Student: Which surface of the target does this binder cover?

Tutor: A helix bearing both hydrophobic and acidic side chains, along with neighbouring strands and loops. The target is a putative Se/S carrier protein-like domain-containing protein from Bacillota.

Student: The target sequence is: MGQNCYITFSSIHQAIRAEELLEEERYAYKMVPVPRSISSSCGSALQCTCRDITAIGNFLRDWDIEIEGLYRVKEAKLRALSVKKLS

The 63-residue starting minibinder is: SLKKLPEDLIKAMIKNLLDFQEFMKEAGPGASEEIPQEGQEIFNRNYRADRKRIKEEHAKAEQ

In silico complex, binder last:
């Protein structure tokens, strides 16, 4: 229910650019390592609520941030993690 | 102004990602099946501290 959504980027540089833009906004977010359920690659993702992810994604795209994908991940241990790429 | 701020943040982020990988190794192979919230919180806190420190360093260098 909480912050189960993630935005990934084409590079660490793009992730940092995204965070700099979001610092001046009022969205709740965290910079975290990309969850392994999304990708085995080493990188940083922006963690946010799934309520906010579309608005954040649109904002970042408007500023020409190179987003790799938007993802929802369920955090249930007994269930296979459900990863849905939203765009 | 100087364009080195992103490079210093990138280096700090890479170090933080490597530290996170070591954290995951110490937690053992089975721990990677879940998203470790503690590791995420430590990573985010370190990123925010690094961003503040590096921005202050660059602000002083521009004086």
């Amino acid at each position: 229910m909480g912050q189960n959504c993630y935005i990934t980027f084409s590079s660490i540089h793009q992730a940092i650019r995204a965070e700099e833009l979001l610092e001046e906004e009022r969205y709740a977010y965290k910079m975290v390592p990309v969850p392994r359920s999304i990708s085995s690659s080493c990188g940083s993702a922006l963690q946010c609520t799934c309520r906010d992810i579309t608005a954040i994604g649109n904002f970042l795209r408007d500023w020409d941030i190179e987003i790799e994908g938007l993802y929802r991940v369920k955090e249930a241990k007994l269930r296979a993690l459900s990863v849905k790429k939203l765009s | 102004s100087l364009k080195k701020l992103p490079e210093d943040l990138i280096k700090a982020m890479i170090k933080n990602l490597l530290d996170f990988q070591e954290f995951m190794k110490e937690a053992g192979p089975g721990a990677s099946e879940e998203i470790p919230q503690e590791g995420q919180e430590i990573f985010n806190r370190n990123y925010r501290a690094d961003r503040k420190r590096i921005k202050e360093e660059h602000a002083k260098a521009e004086q």

Tutor: Every structure and outcome we discuss is computed, not measured. Each variant alters the best binder so far, the parent, and is compared with it. Residues are the binder's unless marked as the target's.

Student: Do alanine in place of Leu17, aspartate in place of Glu41 and methionine in place of Arg48 undermine the parent?

Tutor: Yes, predicted binding falls sharply. Leu17 nestles against target Ile12, Pro33, Cys42 and Gly43, while Glu41 pairs with target Lys30. Shorter side chains may not reach, but no reliable pose emerges to check.

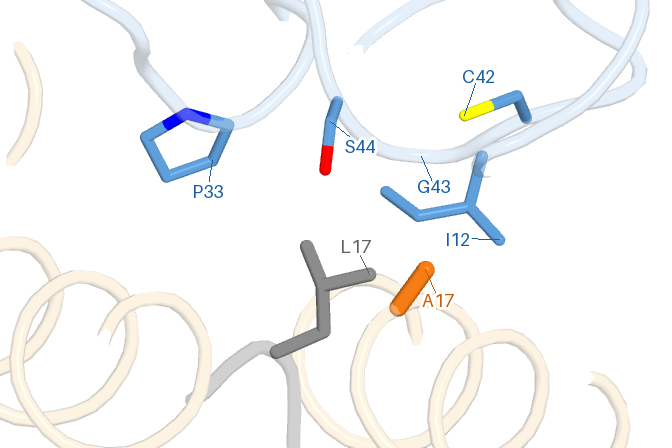
Alanine (orange) in place of Leu17 (gray), with target Ile12, Pro33, Cys42 and Gly43 (blue). The close-ups each come from a single predicted structure, whose polar contacts are dashed; only those that persist from model to model count as bonds in the text.

Student: What follows from valine in place of Leu9 and glutamate in place of Arg48?

Tutor: Decline, predicted to be steep, with no dependable pose. Valine may lose Leu9's contact with target Ile16. Arg48 only grazes target Tyr29, though reversing its charge could matter too.

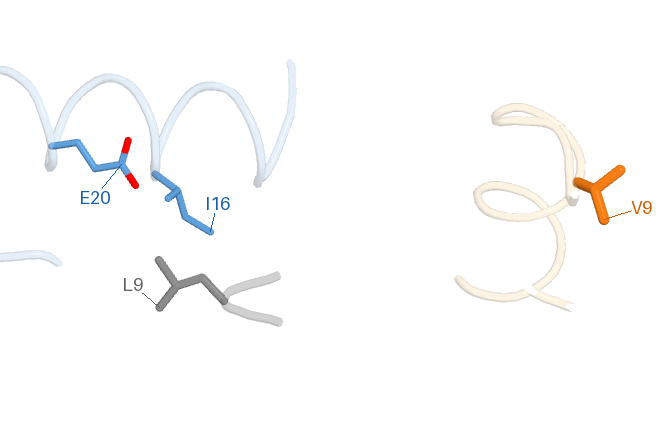
Valine in place of Leu9, overlaid on the parent's pose, with target Ile16 and Glu20.

Student: Do aspartate in place of Ser32 and tyrosine in place of Asn44 strengthen binding?

Tutor: Yes, predicted binding strengthens, and this becomes the parent. Loop position 32 trades target Arg36 for target Arg79, while the Ala31 and Glu33 backbones gain hydrogen bonds to target Arg36. Tyr44 still meets target Lys30 but loses asparagine's bond to the target Met31 backbone. Either substitution could be responsible.

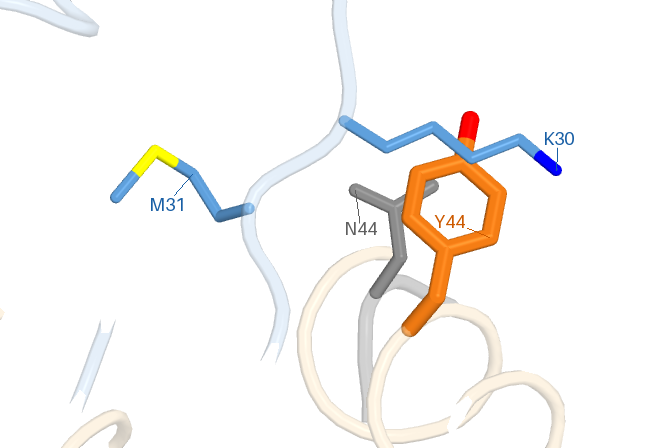
Tyrosine in place of Asn44, with target Lys30 and Met31.

Student: Do tyrosine in place of Phe43 and phenylalanine in place of Tyr44 undermine that parent?

Tutor: Yes, severely in the prediction, leaving the pose uncertain. Phe43 lies against target Met31, Val32 and Pro33, a hydrophobic patch that may resist a hydroxyl. Removing Tyr44's hydroxyl could also cost something.

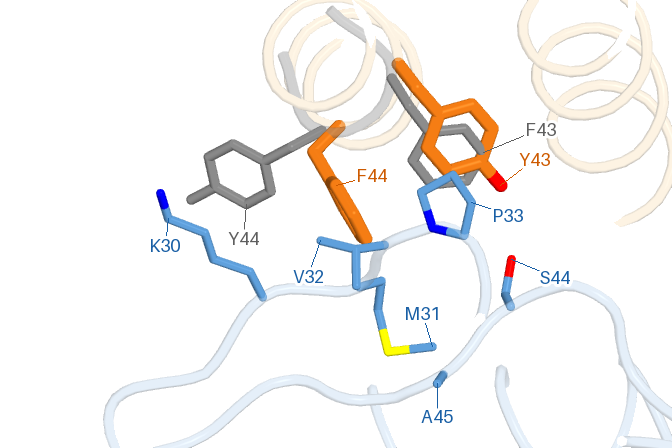
Tyrosine in place of Phe43 and phenylalanine in place of Tyr44, overlaid on the parent's pose, with target Lys30 through Pro33.

Student: A verdict on arginine in place of Ile10, lysine in place of Glu34 and glutamate in place of Ala49?

Tutor: Decline, a large computed one, without a trustworthy pose. Ile10 contacts target Ile12 and His13, and Glu34 hydrogen-bonds to target Arg36 and Ser37. Positive charge may suit neither site. Ala49 has no steady partner.

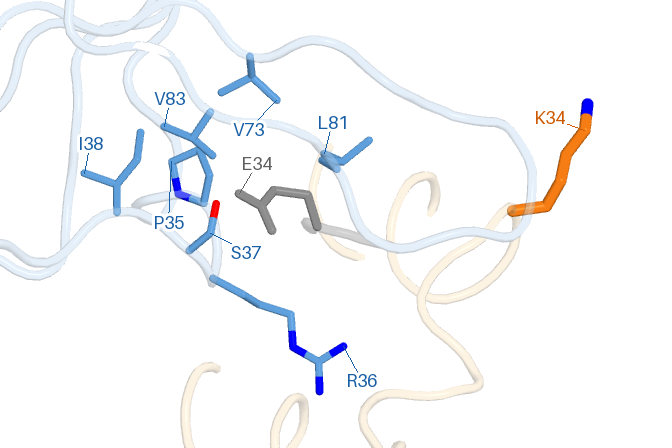
Lysine in place of Glu34, overlaid on the parent's pose, with target Pro35, Arg36 and Ser37.

Student: Is binding stronger with aspartate in place of Phe20 and methionine in place of Tyr44?

Tutor: No, it is predicted to be much weaker, and the pose is unresolved. The rings covering target Pro33 and Lys30 both disappear, plausibly costing hydrophobic packing.

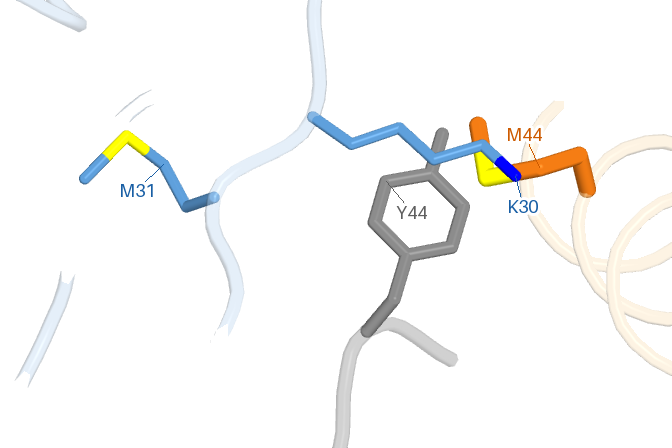
Methionine in place of Tyr44, overlaid on the parent's pose, with target Lys30 and Met31.

Student: Do methionine in place of Glu34, arginine in place of Tyr47 and tyrosine in place of Arg51 undermine binding?

Tutor: Yes, modelled binding drops heavily, with no convincing pose. Tyr47 hydrogen-bonds to target Glu19, and Arg51 forms salt bridges with target Glu19, Glu20 and Glu23. Neutral tyrosine cannot replace those bridges, though all three substitutions may contribute.

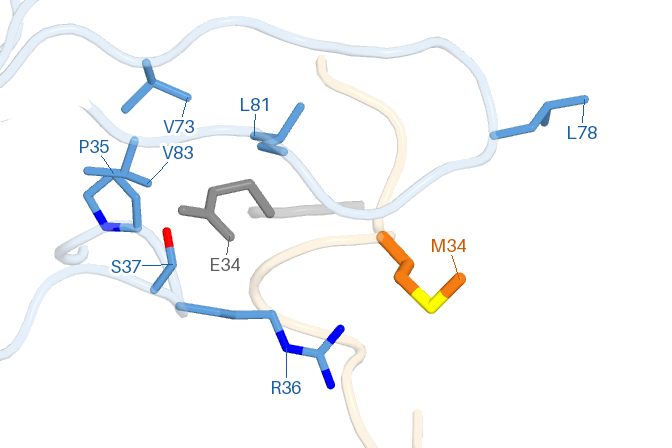
Methionine in place of Glu34, overlaid on the parent's pose, with target Pro35, Arg36 and Ser37.

Student: How would you sum up threonine in place of Ile35 and phenylalanine in place of Gln40?

Tutor: A large predicted decline. Position 35 lets go of target Pro35, while Phe40 touches target Pro33 as well as Val32. The binder shifts, perhaps to accommodate the ring, and Leu9 and Ile10 lose contacts with the target helix.

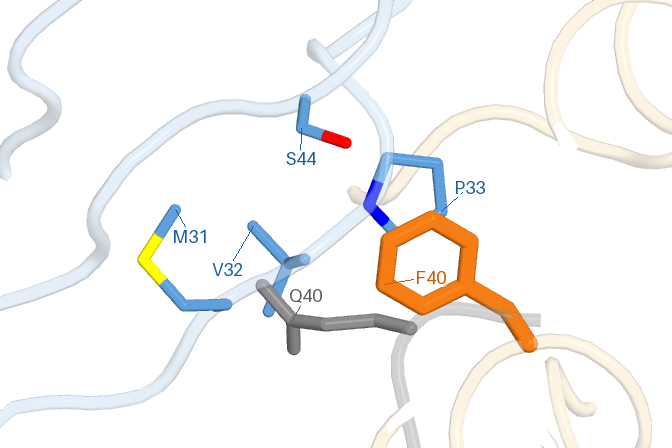
Phenylalanine in place of Gln40, with the parent overlaid on the new pose beside target Val32 and Pro33.

Student: Do aspartate in place of Tyr44 and lysines in place of Arg48 and Ala49 strengthen binding?

Tutor: No, expected binding is far weaker, and the binder cannot be placed reliably. Of these positions, only Tyr44 has a steady partner, target Lys30, so losing its ring is a plausible cause.

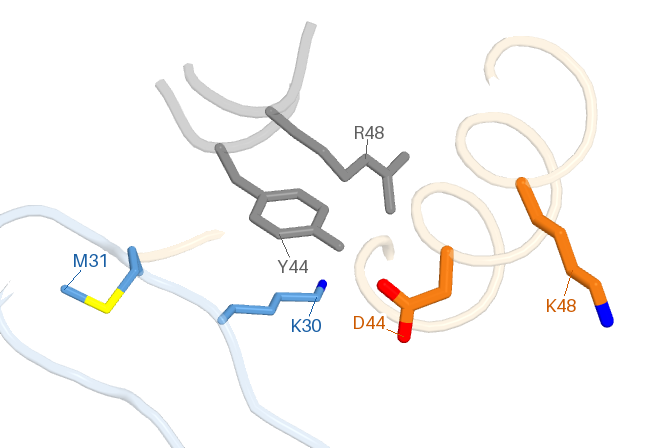
Aspartate in place of Tyr44 and lysine in place of Arg48, overlaid on the parent's pose, with target Lys30 and Met31.

Student: Do asparagine in place of Gly30 and serine in place of Asp32 undermine the parent?

Tutor: Yes, greatly, by prediction. Position 32 leaves target Arg79 and merely brushes target Leu78, while Ala31 loses its bond to target Arg36. Position 30 makes no lasting contact either way, but the loop may need glycine's flexibility.

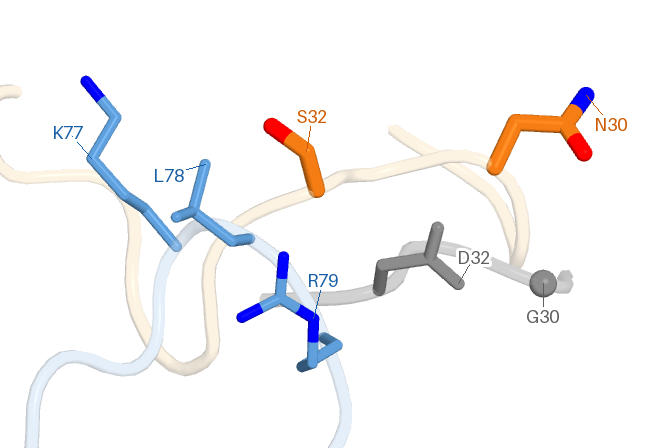
Asparagine in place of Gly30 and serine in place of Asp32, with target Lys77, Leu78 and Arg79.

Student: Your word for phenylalanine in place of Leu17, aspartate in place of Glu34 and glutamine in place of Tyr44?

Tutor: Decline, computed to be severe. Phenylalanine might crowd target Pro33, Gly43 and Ser44, aspartate might miss target Ser37, and glutamine offers target Lys30 no ring. Without a credible pose, these remain guesses.

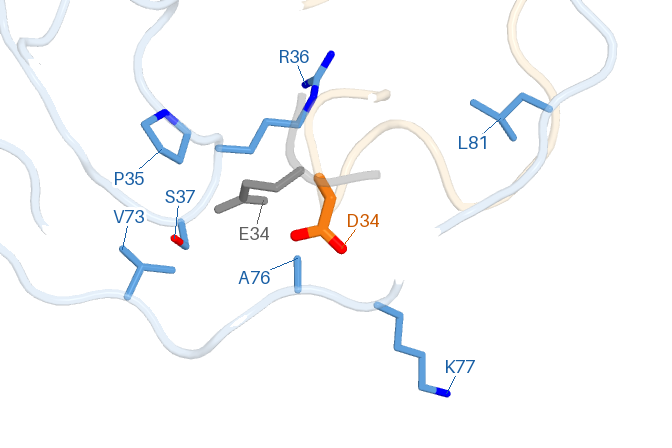
Aspartate in place of Glu34, with target Pro35, Arg36 and Ser37.

Student: Do asparagine in place of Ser1, serine in place of Asp32 and tyrosine in place of Pro36 strengthen binding?

Tutor: Yes, predicted binding improves, making this the parent. Pro36 has no steady contact, whereas Tyr36 rests on target Pro35 and Arg36 and hydrogen-bonds to the target backbone at Val34 and Arg36. The pose shifts, and Ser32 makes a backbone hydrogen bond with target Arg36. Position 1 stays unengaged. Tyr36 looks useful, but its effect is not isolated.

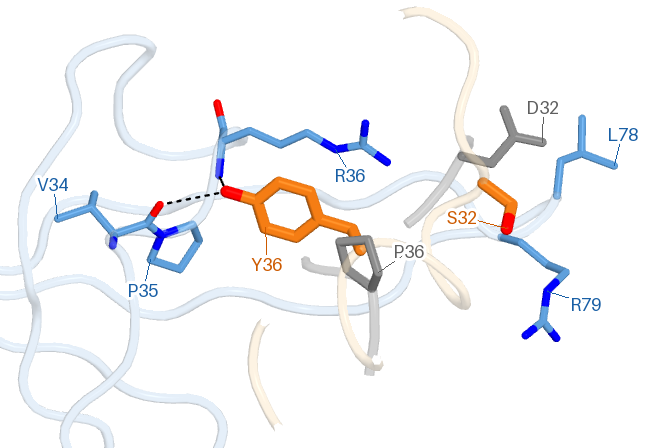
Tyrosine in place of Pro36 and serine in place of Asp32, with target Val34, Pro35, Arg36 and Arg79.

Student: Do lysine in place of Leu18, alanine in place of Glu34 and histidine in place of Tyr44 undermine it?

Tutor: No, predicted binding keeps pace, and the parent stays. Histidine preserves ring contact with target Lys30, and position 18 remains free. Glu34's salt bridge to target Arg79 goes, suggesting it is dispensable in this pose.

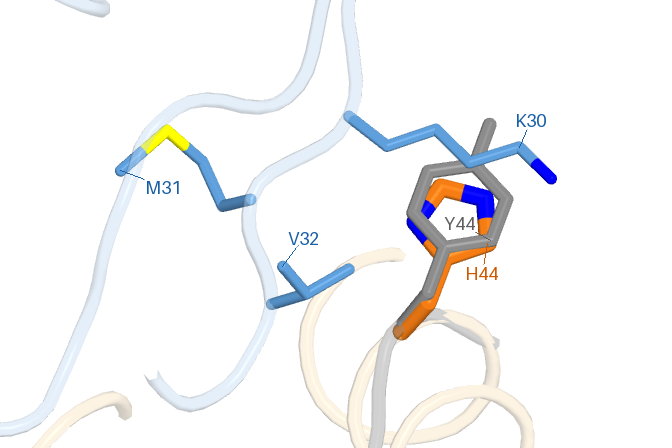
Histidine in place of Tyr44, with target Lys30, Met31 and Val32.

Student: What about tyrosine in place of Pro6 and threonine in place of Ile35?

Tutor: Improvement, as modelled, and both carry forward. Unlike proline, Tyr6 reaches target Ile16 and Arg17, while position 35 has no stable contact before or after. Covering more of the target helix may outweigh the contacts Leu17 and Gln21 lose.

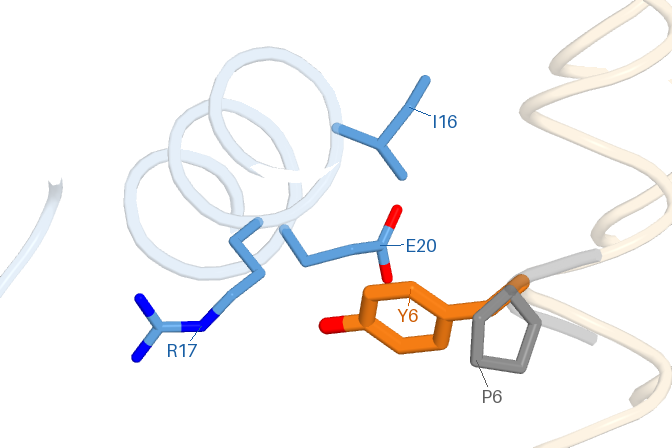
Tyrosine in place of Pro6, with target Ile16, Arg17 and Glu20.

Student: Is binding stronger with histidine in place of Met13, tryptophan in place of Phe20 and aspartate in place of Arg51?

Tutor: No, it is predicted to weaken. His13 adds a hydrogen bond to target Ser44, and Trp20 keeps contact with target Pro33. However, Asp51 faces target Glu19, Glu20 and Glu23, probably turning attraction into repulsion.

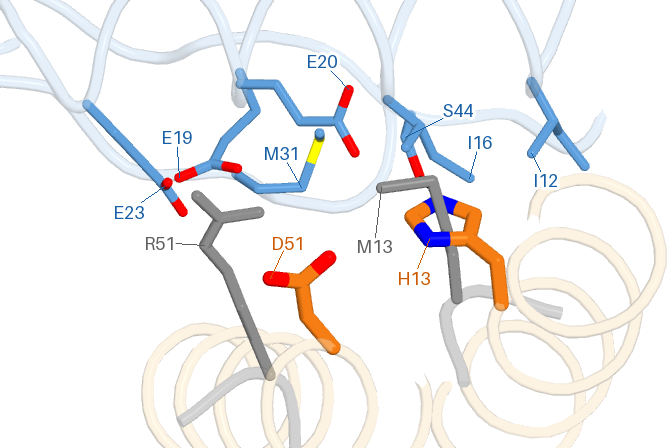
Histidine in place of Met13 and aspartate in place of Arg51, with target Ser44, Glu19, Glu20 and Glu23.

Student: Do asparagine in place of Leu9 and tyrosine in place of Phe43 undermine the parent?

Tutor: Yes, computed binding suffers badly. Both positions keep their partners, and Tyr43 even hydrogen-bonds to target Ser44, but Arg51 and Lys55 lose their bridges to target Glu20. Burying polar groups against hydrophobic surfaces may cost more than the new bond repays.

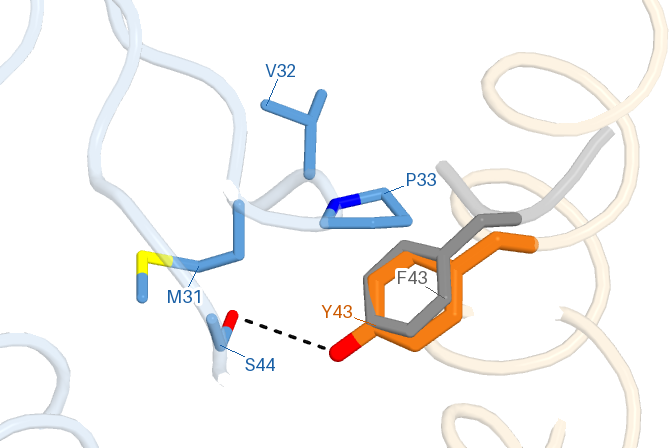
Tyrosine in place of Phe43, with target Met31, Val32, Pro33 and Ser44.

Student: Which design is best overall?

Tutor: The one carrying Asn1, Tyr6, Thr35, Tyr36 and Tyr44, with Ser32 restored. Its interface is confidently modelled, and its predicted binding is far better than at the start: NLKKLYEDLIKAMIKNLLDFQEFMKEAGPGASEETYQEGQEIFYRNYRADRKRIKEEHAKAEQ

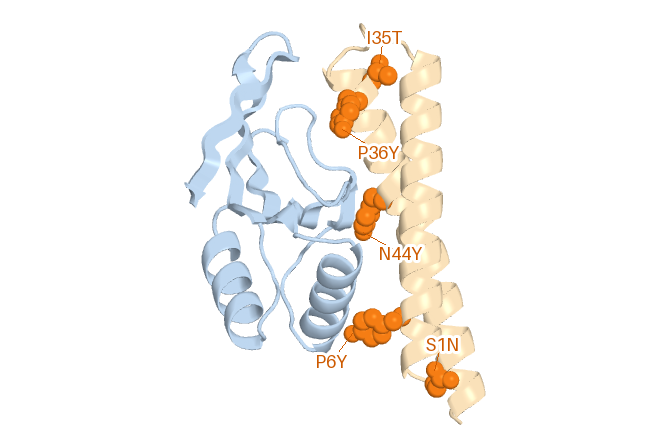
The final complex, with the target pale blue, the binder pale orange and side chains that differ from the start as orange spheres.

Student: So what does this target want from a binder?

Tutor: The predictions favor hydrophobic side chains along the first helix: Tyr6, Leu9, Ile10 and Met13 around target Ile12 and Ile16, Leu17 by target Gly43, and Phe20 on target Pro33. They also favor keeping Gly30 in a loop whose backbone can bond to target Arg36.

On the second helix they favor rings: Tyr36 on target Pro35, Phe43 over target Met31 through Pro33, tyrosine or perhaps histidine at 44 against target Lys30, and Tyr47 bonding to target Glu19. Complementary charges complete the modelled interface, with Glu41 facing target Lys30, and Arg51 and Lys55 facing the target's glutamates.

They disfavor negative charge at 51, a hydroxyl at 43, and smaller or polar replacements for Leu9. Because substitutions always come in groups here, each preference remains an inference.